Mutations in a minibinder against a Bacillales core-binding domain protein

The target was a core-binding (CB) domain-containing protein from Bacillales, possibly represented here by a single domain.

Target sequence: MKQKEEFISWLNNHTKLSPSTSEKYAGAINTISKELKSYNLIDSSLYYFEDPVIIETYKLKYLSIEEFKVKDSRGNRMYSNALKRYKEYLESK

Starting binder sequence: NALEIFLEFAKEYAEGPTAELDEKNGIFRLRMAVKGKWYGFEFTYKERLLSARDIDGKFLKEVVVPSKNVVTIAAHAFAVAVRLRRQ

Folding the sequences together gives this model.
Amino acid sequence: MKQKEEFISWLNNHTKLSPSTSEKYAGAINTISKELKSYNLIDSSLYYFEDPVIIETYKLKYLSIEEFKVKDSRGNRMYSNALKRYKEYLESK
Amino acid sequence: NALEIFLEFAKEYAEGPTAELDEKNGIFRLRMAVKGKWYGFEFTYKERLLSARDIDGKFLKEVVVPSKNVVTIAAHAFAVAVRLRRQ
Repeated sequence: MKQKEEFISWLNNHTKLSPSTSEKYAGAINTISKELKSYNLIDSSLYYFEDPVIIETYKLKYLSIEEFKVKDSRGNRMYSNALKRYKEYLESK
Repeated sequence: NALEIFLEFAKEYAEGPTAELDEKNGIFRLRMAVKGKWYGFEFTYKERLLSARDIDGKFLKEVVVPSKNVVTIAAHAFAVAVRLRRQ
């Protein structure tokens, strides 16, 4: 997906994240999208949104669900950090 | 419901947000204060179009929302409200 590839490139060029971590963050957005879709909270992928405010609303919604809040905590905030970075990427465009 | 979702989002960005649903007319009205300034918007969603008007009914903006998912519609309404208050 073109948006995912652009996000990885932005992470590699504008953060100190390793390429491996950048790939994990971009993959996490897809994981979150699938999880939100399984709860009928989204129709497809967060990558189709281009408005950082919408990404922030979905971050709040995702973390309001106990299962995902716990998963994020156990994963050293990987999912919330990925959403934060994706919002920042969208803000930079 | 979309009303409750909007209020959840608005509390992070604004002071004293309120929302009400006019079921007869398919309108929800949103009010919030940012830096002491009050904003009011009316939203309707019909046939994939989210239309925003001011509290007097003046057309402000319309966006395509190709989803009937209430969370998605609420997120778009909130984003429109945030953008309009910057004007």

All structures and effects on binding described here were computed, not measured.

The first trial made R83→V in helix 2 of the binder, where R83 formed a salt bridge with target D51. Predicted affinity was lower than for the parent, the best design up to that point. V83 lay against target V53 and the binder shifted, gaining helix 1 contacts with target Y58 and K61 but losing hydrogen bonds to N40 and Y58. The missing charge pair had probably helped to hold the binder in position.

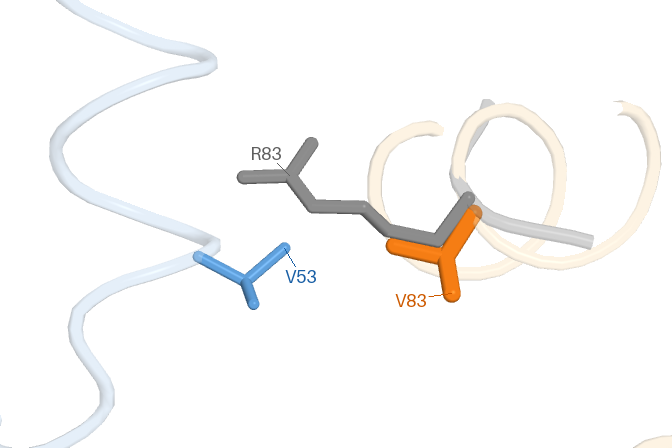
R83→V near target V53, with the old binder laid onto the new pose, the old side chain gray, the new one orange and the target blue. In every panel, a dashed line is a polar contact in that particular model; the description keeps to bonds found in a majority of the models.

Trial 2 combined E12→D, N69→D, A79→G and R83→K. Binder E12 had touched target L60, N69 had touched L41 and hydrogen-bonded to the N40 backbone, A79 had met V53, and R83 had paired with D51. Predicted affinity fell sharply, and the binder could not be placed reliably. An aspartate near target D43 or a helix-loosening glycine could have contributed, but the mutations were not separated.

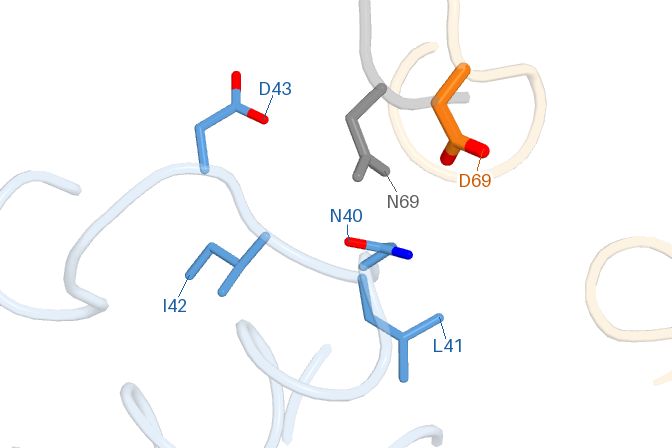
N69→D laid onto the earlier pose, beside target N40, L41, I42 and D43.

Trial 3 introduced I5→F and E8→S in helix 1, and V71→Y and T72→V in helix 2. Binder I5 and E8 had no consistent contacts, V71 lay against target L41 and Y58, and T72 touched F49 and hydrogen-bonded to Y58. Predicted affinity was higher, and this variant became the parent. F5 reached target L41, Y58 and K61, Y71 kept L41, V72 kept F49 without the hydrogen bond, and S8 stayed clear. Binder A75 and A79 also gained target Y58 and I54, respectively. Broader nonpolar packing was a plausible cause, although no single mutation could be credited.

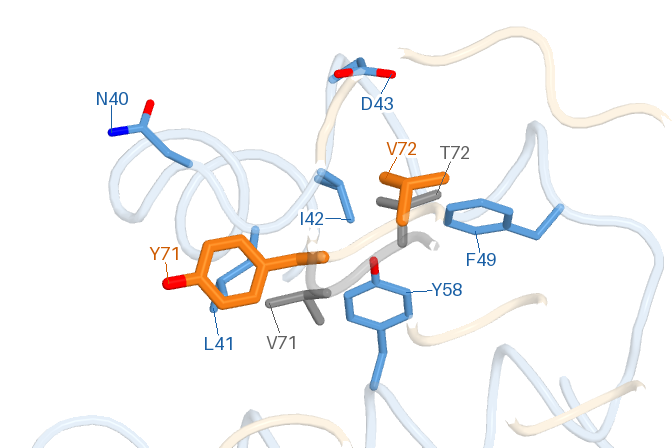
T72→V and V71→Y with target N40, L41, I42, D43, F49 and Y58.

In trial 4, A79→W replaced a helix 2 alanine that rested on target V53 and I54. The result was a much lower predicted affinity. W79 retained those partners and both touched and hydrogen-bonded to target D51. The added contacts did not account for the loss, but the large ring may have crowded a closely fitting spot.

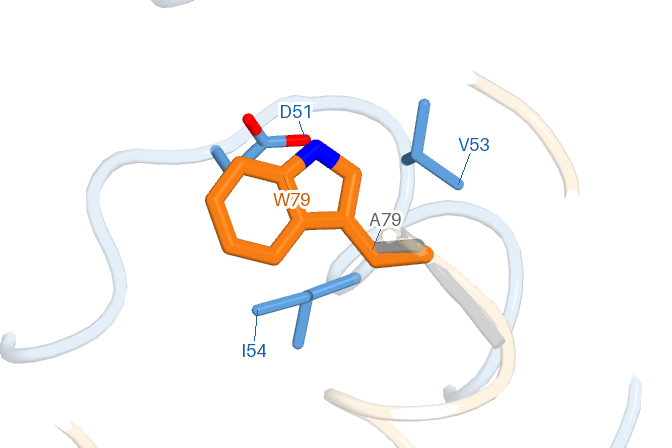
A79→W with target D51, V53 and I54.

Trial 5 paired F9→M with E12→H in helix 1, where F9 contacted target T57 and L60, and E12 contacted L60. Predicted affinity rose, and both mutations were carried forward. M9 touched only T57, while H12 remained on L60. A flexible methionine or the removal of a charge beside leucine might have improved the fit, but the contacts showed no clear cause.

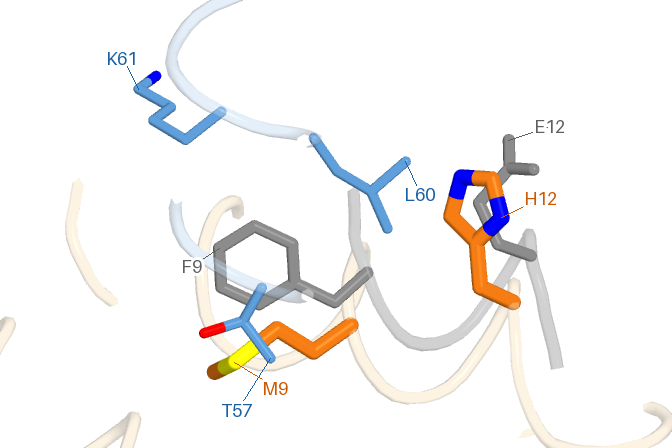
F9→M and E12→H with target T57, L60 and K61.

Trial 6 made A75→L and A79→M in helix 2. Binder A75 had lain against target I54 and Y58, and A79 against V53 and I54. Predicted affinity was far lower, with no dependable binding position. Together, the longer side chains probably kept the helix from settling onto the target.

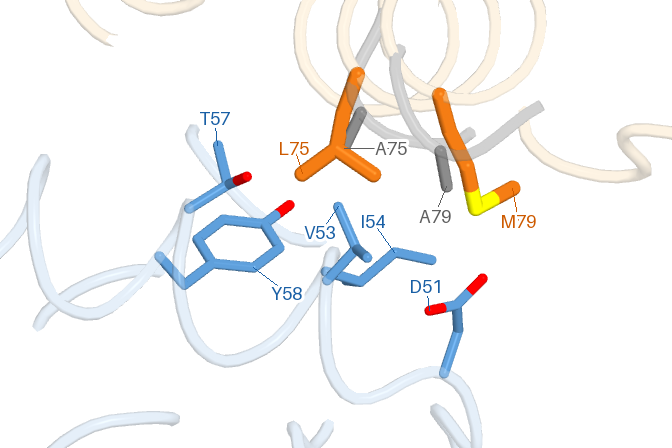
A75→L and A79→M with target D51, V53, I54, T57 and Y58.

Trial 7 combined N69→S, at the loop residue bonded to the target N40 backbone, with A75→K, at the alanine facing I54 and Y58. Predicted affinity dropped steeply, and the modelled placement was again uncertain. Lysine may have brought bulk and charge into a nonpolar patch, and serine may have been too short for the hydrogen bond.

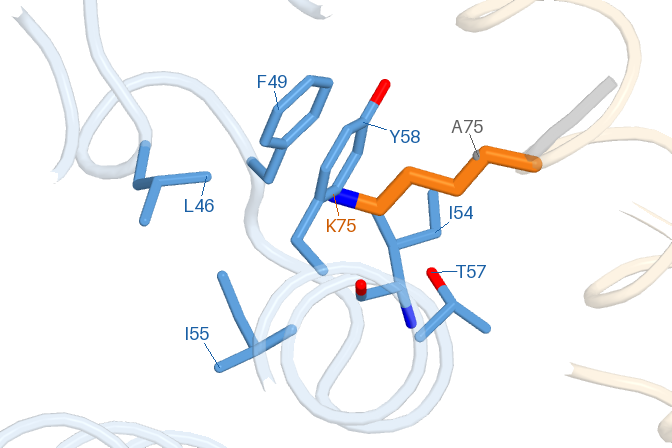
A75→K laid onto the earlier pose, among target L46, F49, I54, I55, T57 and Y58.

Trial 8 tested Y45→H in binder strand 3, where the tyrosine had no regular contact with the target. Predicted affinity was lower. H45 also made none, and binder Y13 gained a contact with target L60. The interface did not explain the decline, which may have arisen within the binder's fold.

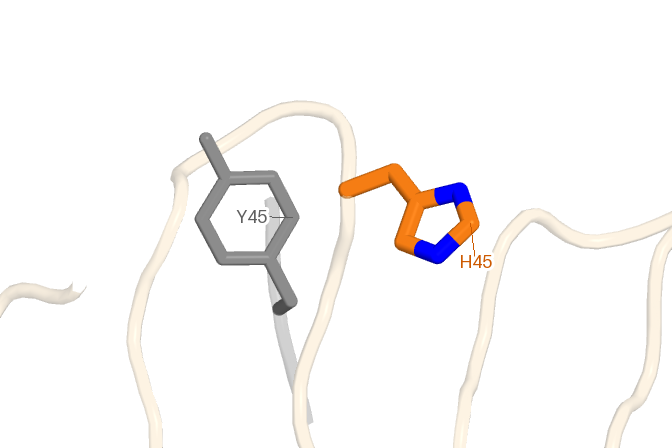
Y45→H with the old binder laid onto the new pose and no target residue close enough to draw.

In trial 9, F78→L changed a helix 2 residue that packed against target V53 and T57. Predicted affinity was much higher, and the variant became the parent. L78 only grazed T57, but binder M9 now reached target L60 and K61, and binder Y13 hydrogen-bonded to the T57 backbone. Removing the ring appeared to let helix 1 seat better, outweighing the direct contact given up.

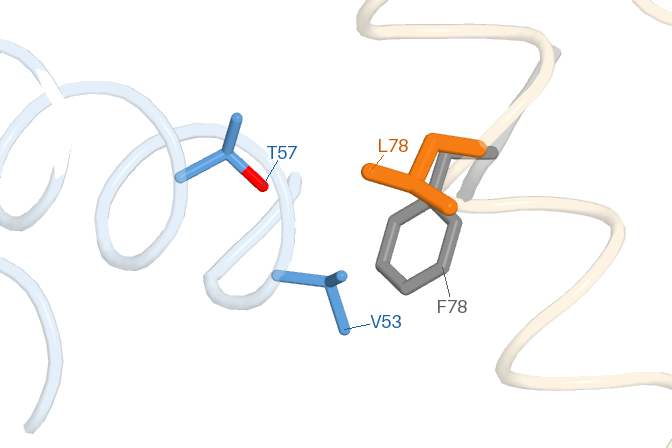
F78→L with target V53 and T57.

Trial 10 made S51→T in binder strand 4, at a position without lasting target contacts. Predicted affinity was essentially unchanged, and the parent was retained. T51 made no consistent contact either, as might be expected of a conservative change away from the interface.

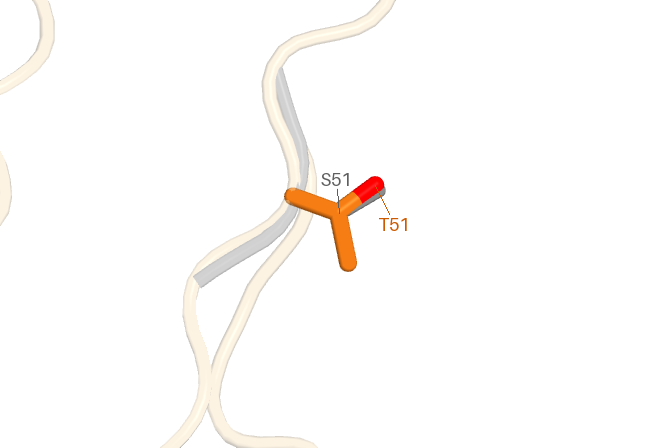
S51→T, with no target residue near enough to show.

Trial 11 placed I55→E in a binder loop, where the isoleucine did not regularly touch the target. Predicted affinity decreased. E55 also stayed clear, but hydrogen bonds from binder Y13 to target T57 and from binder N69 to target D43 disappeared. Binder Y13, A75 and L78 instead gained packing on target E56, I54 and V53, respectively. The new charge may have altered the binder's seating indirectly.

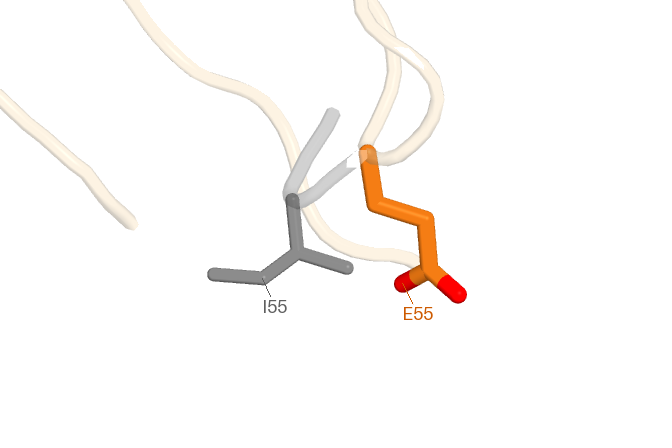
I55→E, with no target residue within drawing range.

Trial 12 combined F5→L and A75→L. In the parent, both binder residues touched target Y58, and F5 also touched K61. Predicted affinity was far lower. L5 kept only K61, L75 contacted T57 as well as Y58, and binder Y13 lost its bond to the T57 backbone. Reduced coverage of Y58 from position 5 and crowding at position 75 were both possible causes.

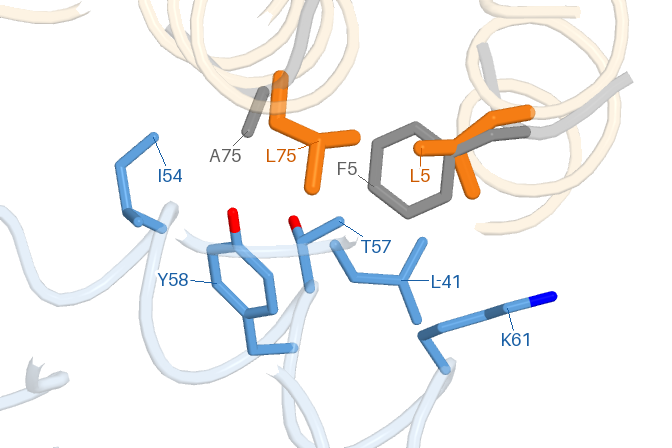
F5→L and A75→L with target L41, I54, T57, Y58 and K61.

Trial 13 changed the same binder residues flanking target Y58, this time by F5→Y and A75→N. A large fall in predicted affinity followed. Y5 touched target L41 and K61 but not Y58, while N75 packed against T57 and Y58 and hydrogen-bonded to the latter. Binder M9 lost target L60, and binder Y13 lost the T57 backbone. The new hydrogen bond apparently did not offset the disturbance to helix 1.

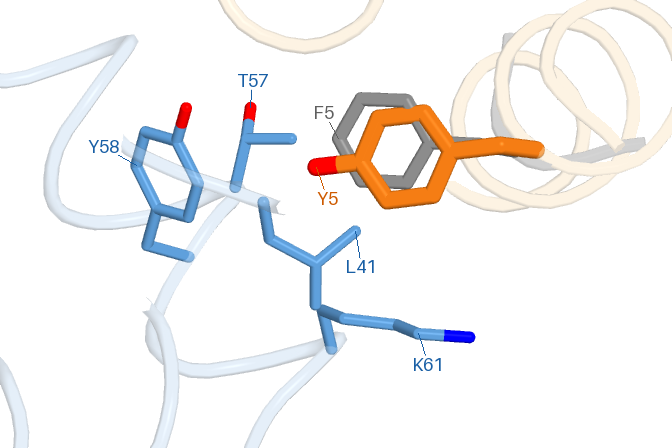
F5→Y with target L41, T57, Y58 and K61.

Trial 14, Y71→V, restored the starting residue at a helix 2 position touching target L41. Predicted affinity was about the same, so the parent kept Y71. V71 still contacted L41, and binder V72 gained target I42. Either side chain seemed adequate here, suggesting that the gain in trial 3 owed more to the other mutations.

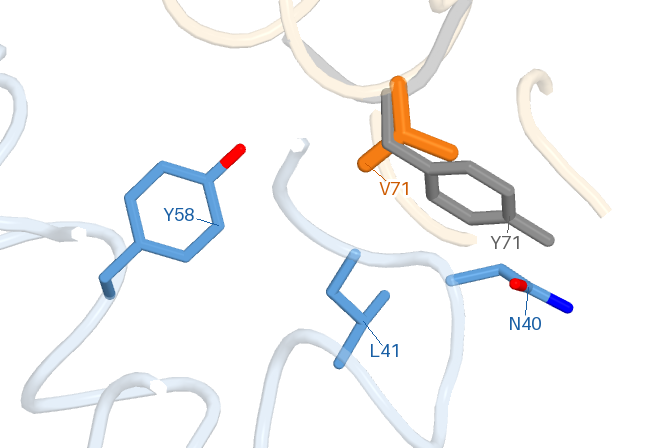
Y71→V with target N40, L41 and Y58.

Trial 15 made A75→W alone, at the alanine resting on target Y58. Predicted affinity was much lower, and no reliable arrangement of the complex emerged. This isolated mutation supported the inference that position 75 had little spare room, in line with the leucine, lysine and asparagine variants.

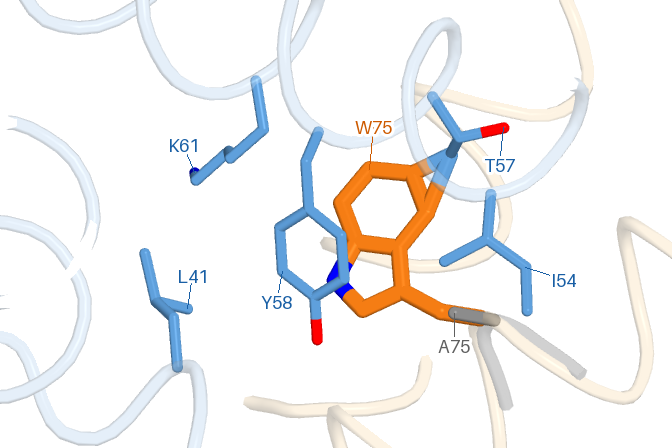
A75→W with target L41, I54, T57, Y58 and K61.

Trial 16 combined F5→W, A75→G, H76→A and L78→V. Binder F5 had contacted target Y58 and K61, A75 had met Y58, H76 had packed against F49 and I54, and L78 had brushed T57. Predicted affinity fell substantially. W5 covered target L41, Y58 and K61, but G75 and A76 only skimmed I54, and V78 made no consistent contact. Binder M9 lost target L60 and K61, while binder Y13 and V72 gained packing on T57 and I42, respectively. Helix 2 had probably lost too much packing surface, though individual effects were unresolved.

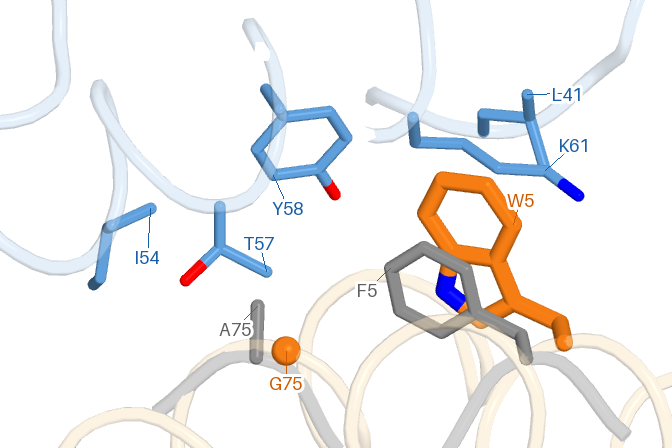
F5→W and A75→G with target L41, I54, T57, Y58 and K61.

The best design overall came from trial 9 and carried I5→F, E8→S, F9→M, E12→H, V71→Y, T72→V and F78→L. Its interface was modelled with confidence, and its predicted affinity was far higher than that of the starting binder.

Final binder sequence: NALEFFLSMAKHYAEGPTAELDEKNGIFRLRMAVKGKWYGFEFTYKERLLSARDIDGKFLKEVVVPSKNVYVIAAHALAVAVRLRRQ

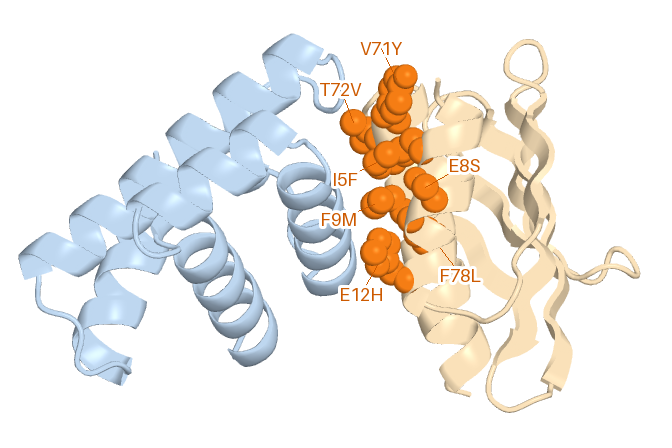
The whole final complex, with the target pale blue, the binder pale orange and side chains that differ from the start as orange spheres.

The predictions favored two binder helices fitting closely against a largely nonpolar target surface. In helix 1, this meant phenylalanine at position 5 against target Y58 and K61, with M9 and H12 covering the region around target L60. In helix 2, tyrosine or valine at 71 suited target L41, binder V72 and H76 covered target F49 and I54, and binder A79 and V82 met target V53. Alanine was favored at 75 and 79, and leucine over phenylalanine at 78. The favored design also kept polar links from binder Y13 to target T57, S67 and N69 to target D43, N69 to the target N40 backbone, and R83 to target D51.

The predictions argued against enlarging binder A75 or A79, even when that added contacts, and against replacing R83 with valine. Glycine at 75 or 79 also fared poorly, though only alongside other mutations. Outside the interface, they favored keeping binder Y45 and I55 over a histidine and a glutamate, respectively.